User: My target is the SUKH-3 immunity protein from Bacillota: MFDIIYEINMLEEKYGDDFNWGTDFNCDFFQKQLARESDLTPYKKVKALAKCYSNDDVLFLLDNKSYRIYHLTYSSGEPRYIEFQNGKDVIEYIEKQYIDEYM

My starting design is a 68-residue minibinder: SARRLFREALRIAEANAGNPEVQQVYEAVLAELERIRRIFAGYPEEAERHASKELLRTIRRMERILAQ

How does it sit?

Advisor: Every structure and outcome here is computed, and none is measured. The binder uses its second and third helices and the loop between them. Its Ile39, Phe40 and Tyr43 cover an aromatic patch formed by target Phe29, Phe30 and Tyr74, while its Arg35 pairs with target Asp56. Helix 3 runs past target Tyr53 toward the acidic loop residues Asp17 and Asp18.

User: In helix 3, Arg49 grazes target Asp24 and Phe25, and Arg57 hydrogen-bonds to target Ser54 and Tyr102. How would binding shift with Arg49→Gln/Arg57→His?

Advisor: It would probably not shift. Gln49 hydrogen-bonds to target Tyr53 and the Asp24 backbone, and His57 to the target's Asp18 backbone, so gains may offset losses. The starting design remains the parent sequence, on which substitutions are made.

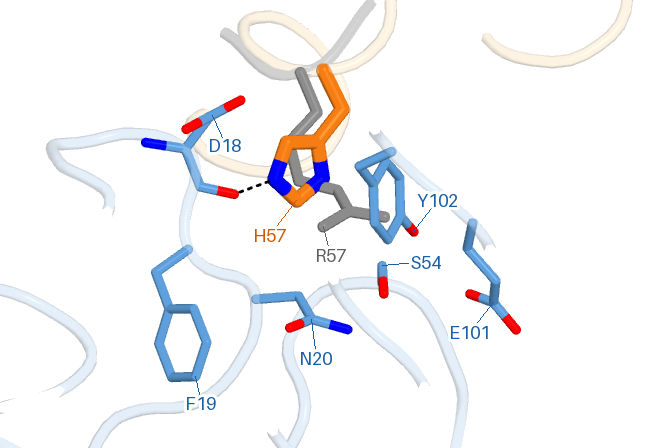
Arg57→His near target Asp18, Asn20, Ser54 and Tyr102, with the old side chain gray, the new one orange and target residues blue. Dashes in these pictures mark polar contacts in a single prediction; the text follows the consensus of the predictions, so the two can differ.

User: Binder Glu46 hydrogen-bonds to the target's Asn26 backbone and touches its Phe30; binder Glu54 brushes target Tyr53 and Ser54. Does Glu46→Pro/Glu54→Asp do anything to binding at all?

Advisor: Yes, it is predicted to weaken it. No reliable placement emerges. Proline may disturb helix 3, though neither substitution is isolated.

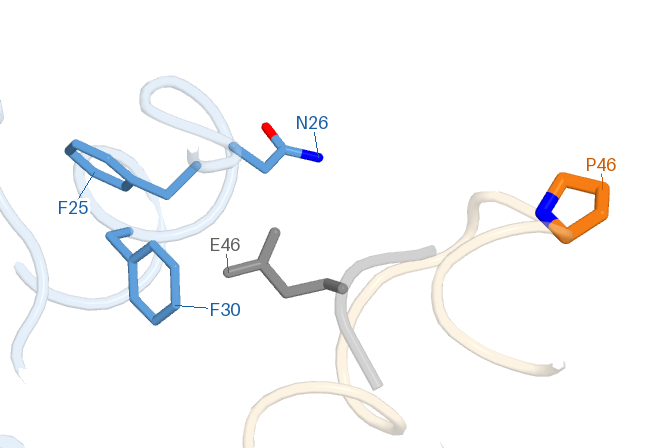
Glu46→Pro laid onto the earlier pose, beside target Phe25, Asn26 and Phe30.

User: Binder Lys53 contacts target Tyr53 and the Asp17 backbone, alongside Arg57's bonds to target Ser54 and Tyr102. Does Lys53→Glu/Arg57→Glu compromise recognition?

Advisor: Yes, predicted recognition suffers, and the binding geometry becomes uncertain. Two new negative charges near the target's acidic loop plausibly repel it.

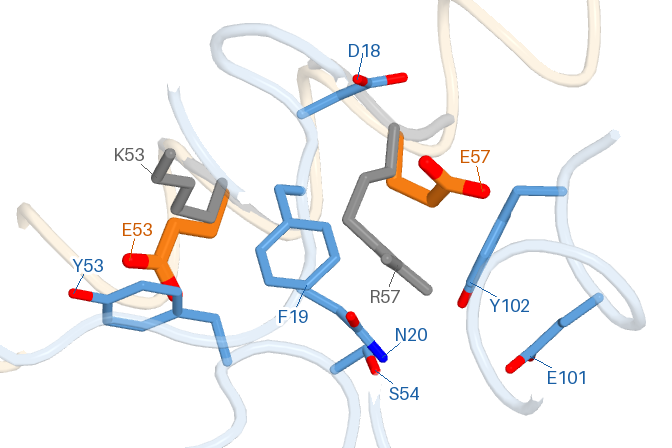
Lys53→Glu/Arg57→Glu laid onto the earlier pose, near target Asp18, Tyr53, Ser54 and Tyr102.

User: Glu32, in helix 2, has no steady target contact. Would Glu32→Arg compromise the binder's hold?

Advisor: Unlikely; the modelled hold tightens. Arg32 forms a salt bridge with target Asp56 and hydrogen-bonds to the target backbone at Tyr53 and Asn55. These gains apparently outweigh the like charge of nearby target Lys51. This design becomes the parent sequence.

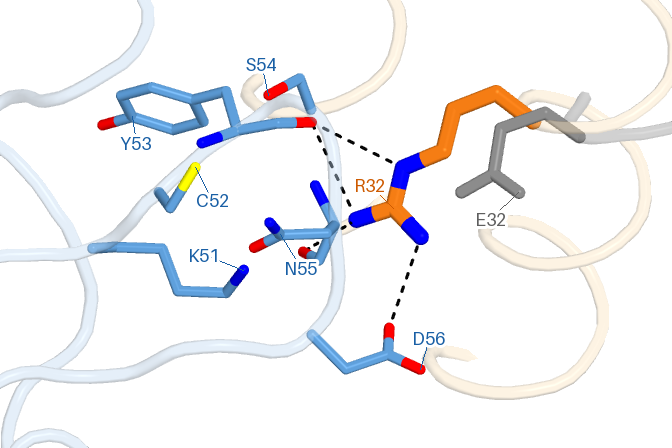
Glu32→Arg beside target Lys51, Tyr53, Asn55 and Asp56.

User: Binder Lys53 now pairs with target Glu12 and contacts Asp17 and Tyr53; binder Arg57 meets target Asp18 and Asn20. Suppose Lys53→Phe/Arg57→Lys were present. Would this be a poorer binder?

Advisor: Yes, a poorer one is predicted. Phe53 lies against target Asp18, Phe19, Asn20, Tyr53 and Ser54, but Lys57 hardly reaches the target. The added packing seems not to repay the lost polar bonds.

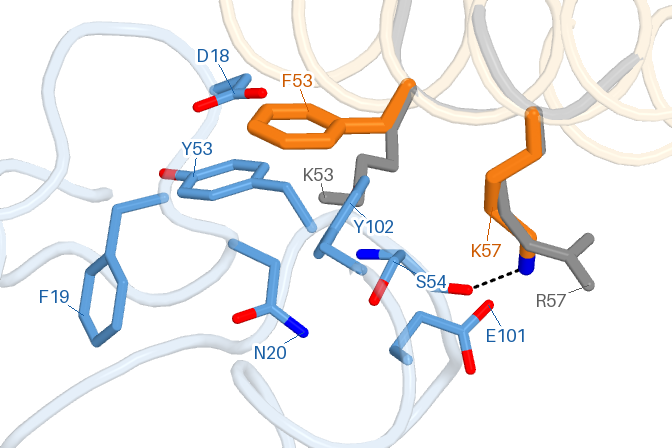
Lys53→Phe/Arg57→Lys near target Asp18, Phe19, Asn20 and Tyr53, with the old binder laid onto the new pose.

User: Ile39, in helix 2, rests on target Phe29 and Tyr74. How would binding shift with Ile39→Phe?

Advisor: It is predicted to weaken greatly, leaving no dependable pose. The ring may be too bulky for a space that suits branched isoleucine.

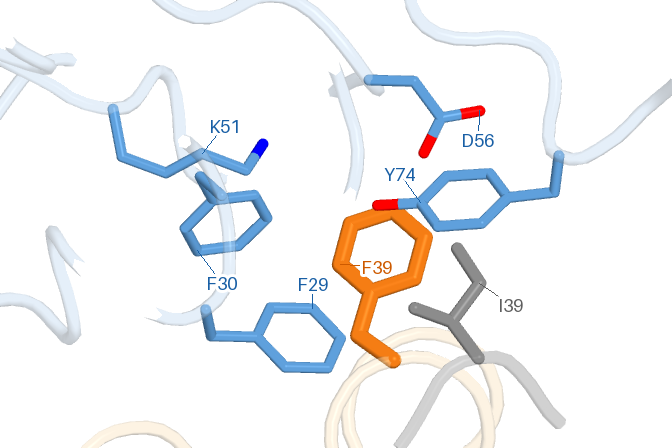
Ile39→Phe among target Phe29, Phe30 and Tyr74.

User: The binder's loop residue Tyr43 touches target Phe29, and its helix 3 residue His50 touches target Phe30, Lys51 and Tyr53. Does Tyr43→His/His50→Leu do anything to binding?

Advisor: Yes, it strengthens predicted binding. His43 keeps target Phe29, and Leu50 rests on target Tyr53. Leucine may suit this aromatic surface, but the contacts don't clearly explain the gain or assign credit. Both substitutions enter the parent sequence.

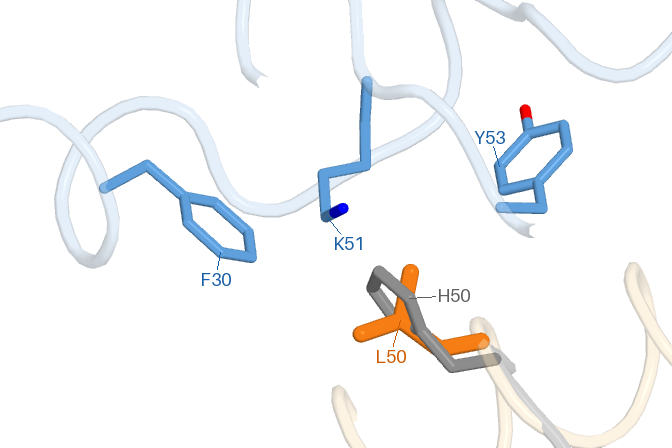
His50→Leu beside target Phe30, Lys51 and Tyr53.

User: Binder Arg49 now forms a salt bridge with target Asp24 and leans on Phe25. Does Arg49→Lys compromise recognition?

Advisor: Yes, computed recognition is compromised. Lys49 keeps the salt bridge but loses target Phe25, and binder Glu46 loses target Phe30. Preserving the charge is apparently not enough.

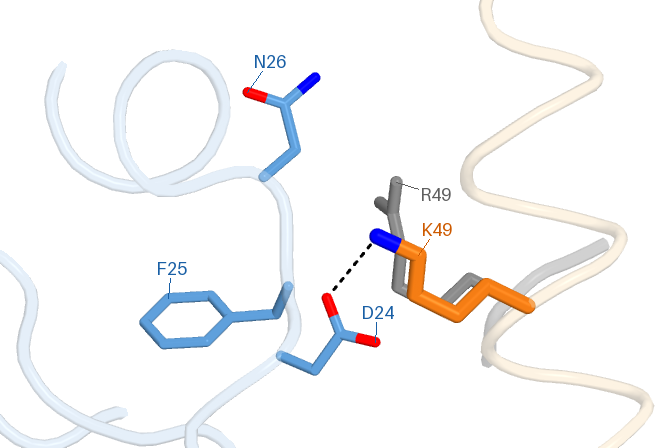
Arg49→Lys beside target Asp24, Phe25 and Asn26.

User: Would Arg49→Ala, at that same contact with target Asp24 and Phe25, compromise the hold?

Advisor: Unlikely; the hold is expected to tighten. Ala49 makes no lasting contact, but binder Phe40 gains target Tyr74, and binder Glu46 trades its earlier contacts for target Phe29 and the Asn26 side chain. A small residue may let its neighbours settle as neither arginine nor lysine does. Ala49 joins the parent sequence.

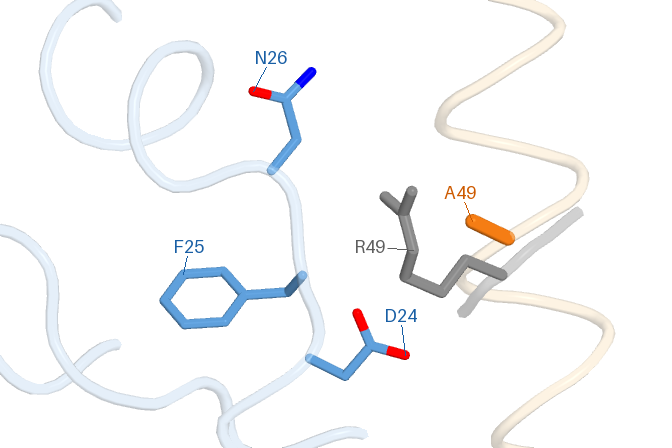
Arg49→Ala beside target Asp24, Phe25 and Asn26.

User: Phe40, in helix 2, nestles against target Phe29, Phe30 and Tyr74. Suppose Phe40→Lys were present. Would the binder be poorer?

Advisor: Yes, far poorer by prediction, with no trustworthy placement. The likely cost is putting a charge where a nonpolar ring fills the aromatic patch.

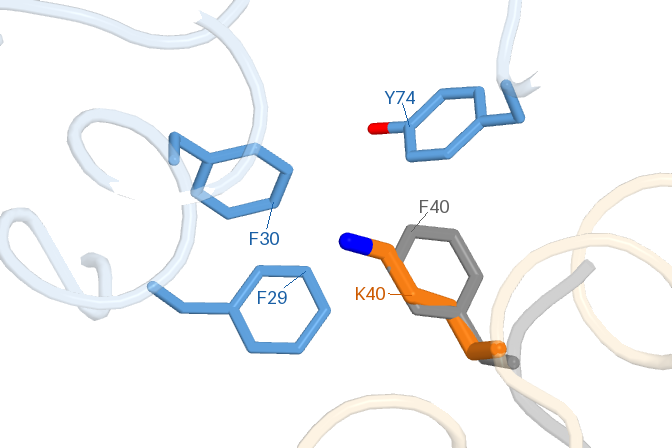
Phe40→Lys laid onto the earlier pose, among target Phe29, Phe30 and Tyr74.

User: Arg61, in helix 3, pairs with target Asp18 and hydrogen-bonds to the target's Tyr102 backbone. How would binding shift with Arg61→His?

Advisor: Predicted binding weakens sharply. His61 still touches target Tyr102 but makes neither bond. Shorter and mostly neutral, histidine probably lacks the necessary reach and charge.

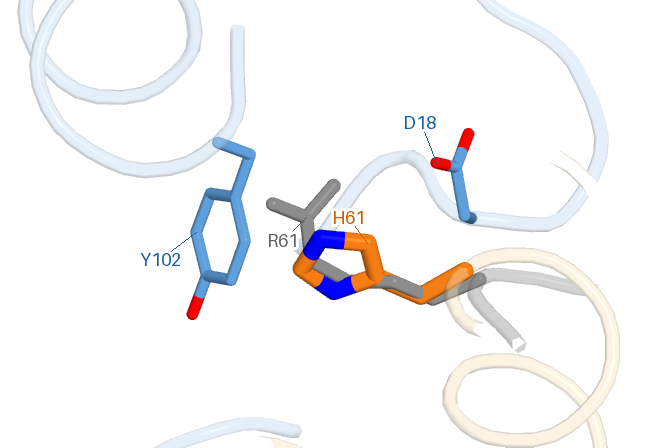
Arg61→His beside target Asp18 and Tyr102.

User: Binder Glu46 hydrogen-bonds to target Asn26 and lies against Phe29. Does Glu46→Ile do anything at all?

Advisor: Yes, it greatly weakens modelled binding, and the pose becomes unreliable. Isoleucine's side chain cannot hydrogen-bond, nor can that of the earlier proline, which suggests a polar group matters here.

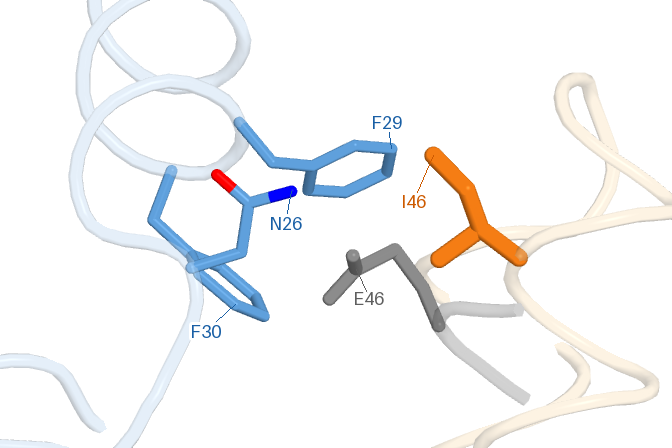
Glu46→Ile laid onto the earlier pose, near target Asn26, Phe29 and Phe30.

User: Binder Arg32 engages the target loop from Tyr53 to Asp56. Does restoring the original residue, Arg32→Glu, compromise recognition?

Advisor: Yes, predicted recognition is severely compromised, with no convincing arrangement. Glutamate presumably gives up the backbone hydrogen bonds and repels target Asp56.

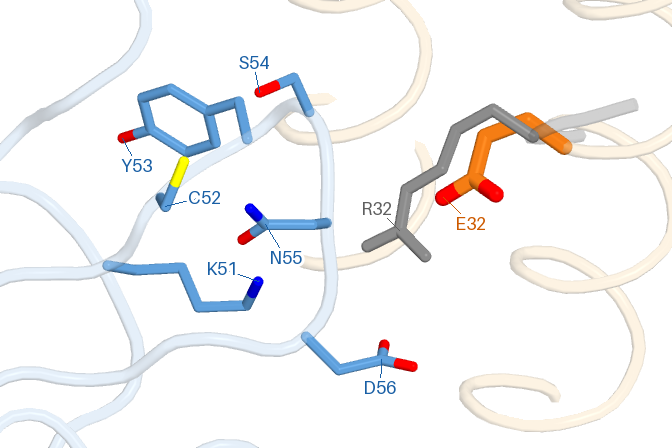
Arg32→Glu beside target Lys51, Tyr53, Asn55 and Asp56.

User: In helix 3, Glu54 touches target Ser54, while Arg64 pairs with target Asp18 and hydrogen-bonds to Tyr98. Would Glu54→Trp/Arg64→His compromise the hold?

Advisor: Yes, the computed hold is much weaker. Trp54 contacts target Tyr53 and Ser54, while binder Arg32 loses its contacts there, and His64 has no steady partner. Crowding by tryptophan, loss of Arg64's bonds, or both could be responsible.

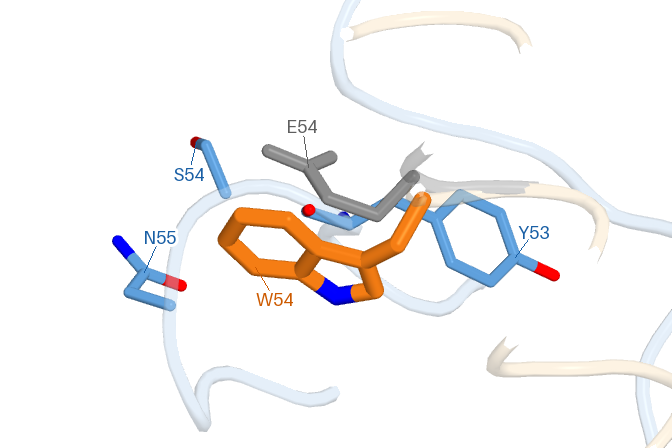
Glu54→Trp beside target Tyr53, Ser54 and Asn55.

User: Binder Leu50 now sits against target Phe30, Lys51 and Tyr53. Suppose Leu50→Gln were present. Would this be a poorer binder?

Advisor: Yes, it is expected to be poorer. Gln50 retains only target Tyr53, and binder Lys53 loses a salt bridge to target Asp24. A polar amide probably fits this surface less well than leucine.

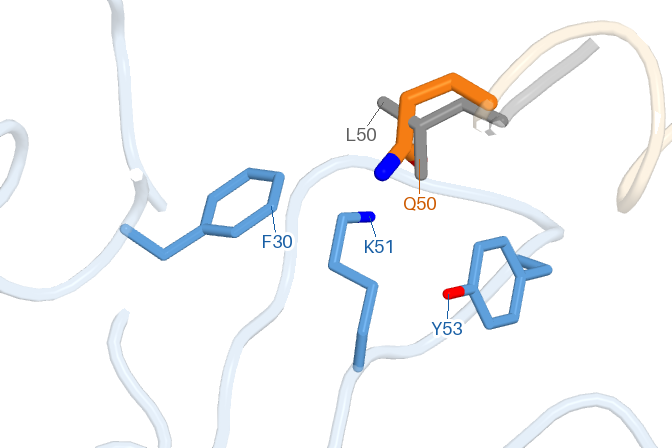
Leu50→Gln beside target Phe30, Lys51 and Tyr53.

User: Binder Lys53 bonds to target Asp24 and touches Tyr53; farther along helix 3, Arg60 pairs with target Asp17. How would binding shift with Lys53→Met/Arg60→Asn?

Advisor: A large weakening is predicted. Met53 keeps target Tyr53, and Asn60 touches target Asp17 and Asp18, but both salt bridges vanish. Lost charge is the likely cause, though each substitution's share is unknown.

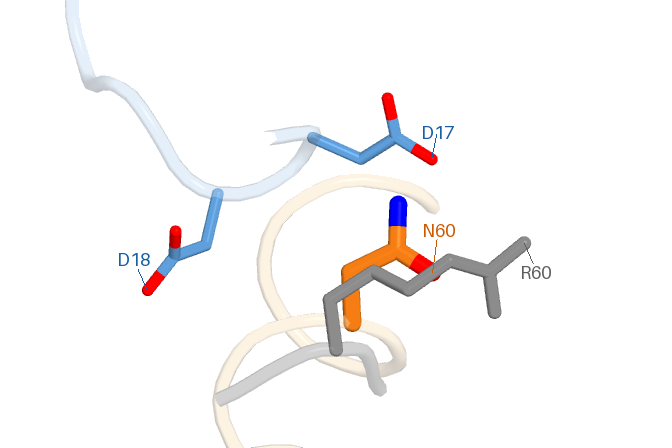
Arg60→Asn beside target Asp17 and Asp18.

User: Which design comes out best?

Advisor: The one carrying Glu32→Arg/Tyr43→His/Arg49→Ala/His50→Leu, predicted to bind far better than the start: SARRLFREALRIAEANAGNPEVQQVYEAVLARLERIRRIFAGHPEEAEALASKELLRTIRRMERILAQ

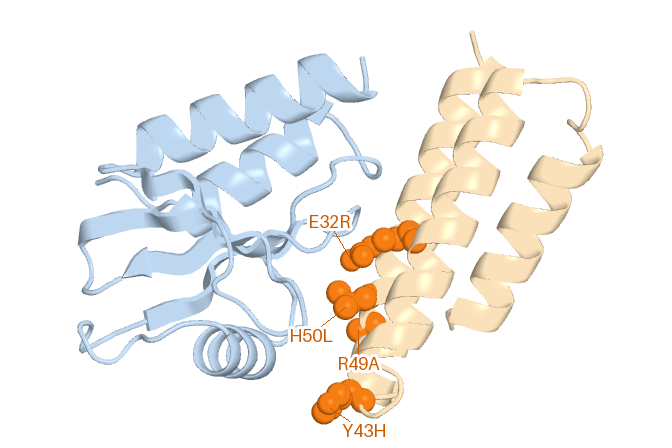
The whole final complex, target pale blue and binder pale orange, with side chains that differ from the start as orange spheres.

User: What does this target want from a binder?

Advisor: The predictions favor well-fitted nonpolar side chains on the target's aromatic surface. Binder Ile39, Phe40 and Leu50 together cover target Phe29, Phe30, Tyr53 and Tyr74. Nearby on the binder, they favor hydrogen-bonding glutamate at 46 and small alanine at 49. Binder His43 touches target Phe29, but its own contribution is untested.

They also favor long, positive side chains facing the target's acidic loops. Binder Arg32 and Arg35 pair with target Asp56, Lys53 with target Asp24, Arg60 with target Asp17, and Arg61 and Arg64 with target Asp18, whose backbone also bonds to binder Arg57. Single substitutions support Arg32 and Arg61; Arg35 is never varied, and the others change only in pairs.

On the binder, the predictions argue against a bulky ring at 39, lysine at 40 or 49, isoleucine at 46, a polar amide at 50, and neutralizing or reversing the positive charges that face those acidic loops.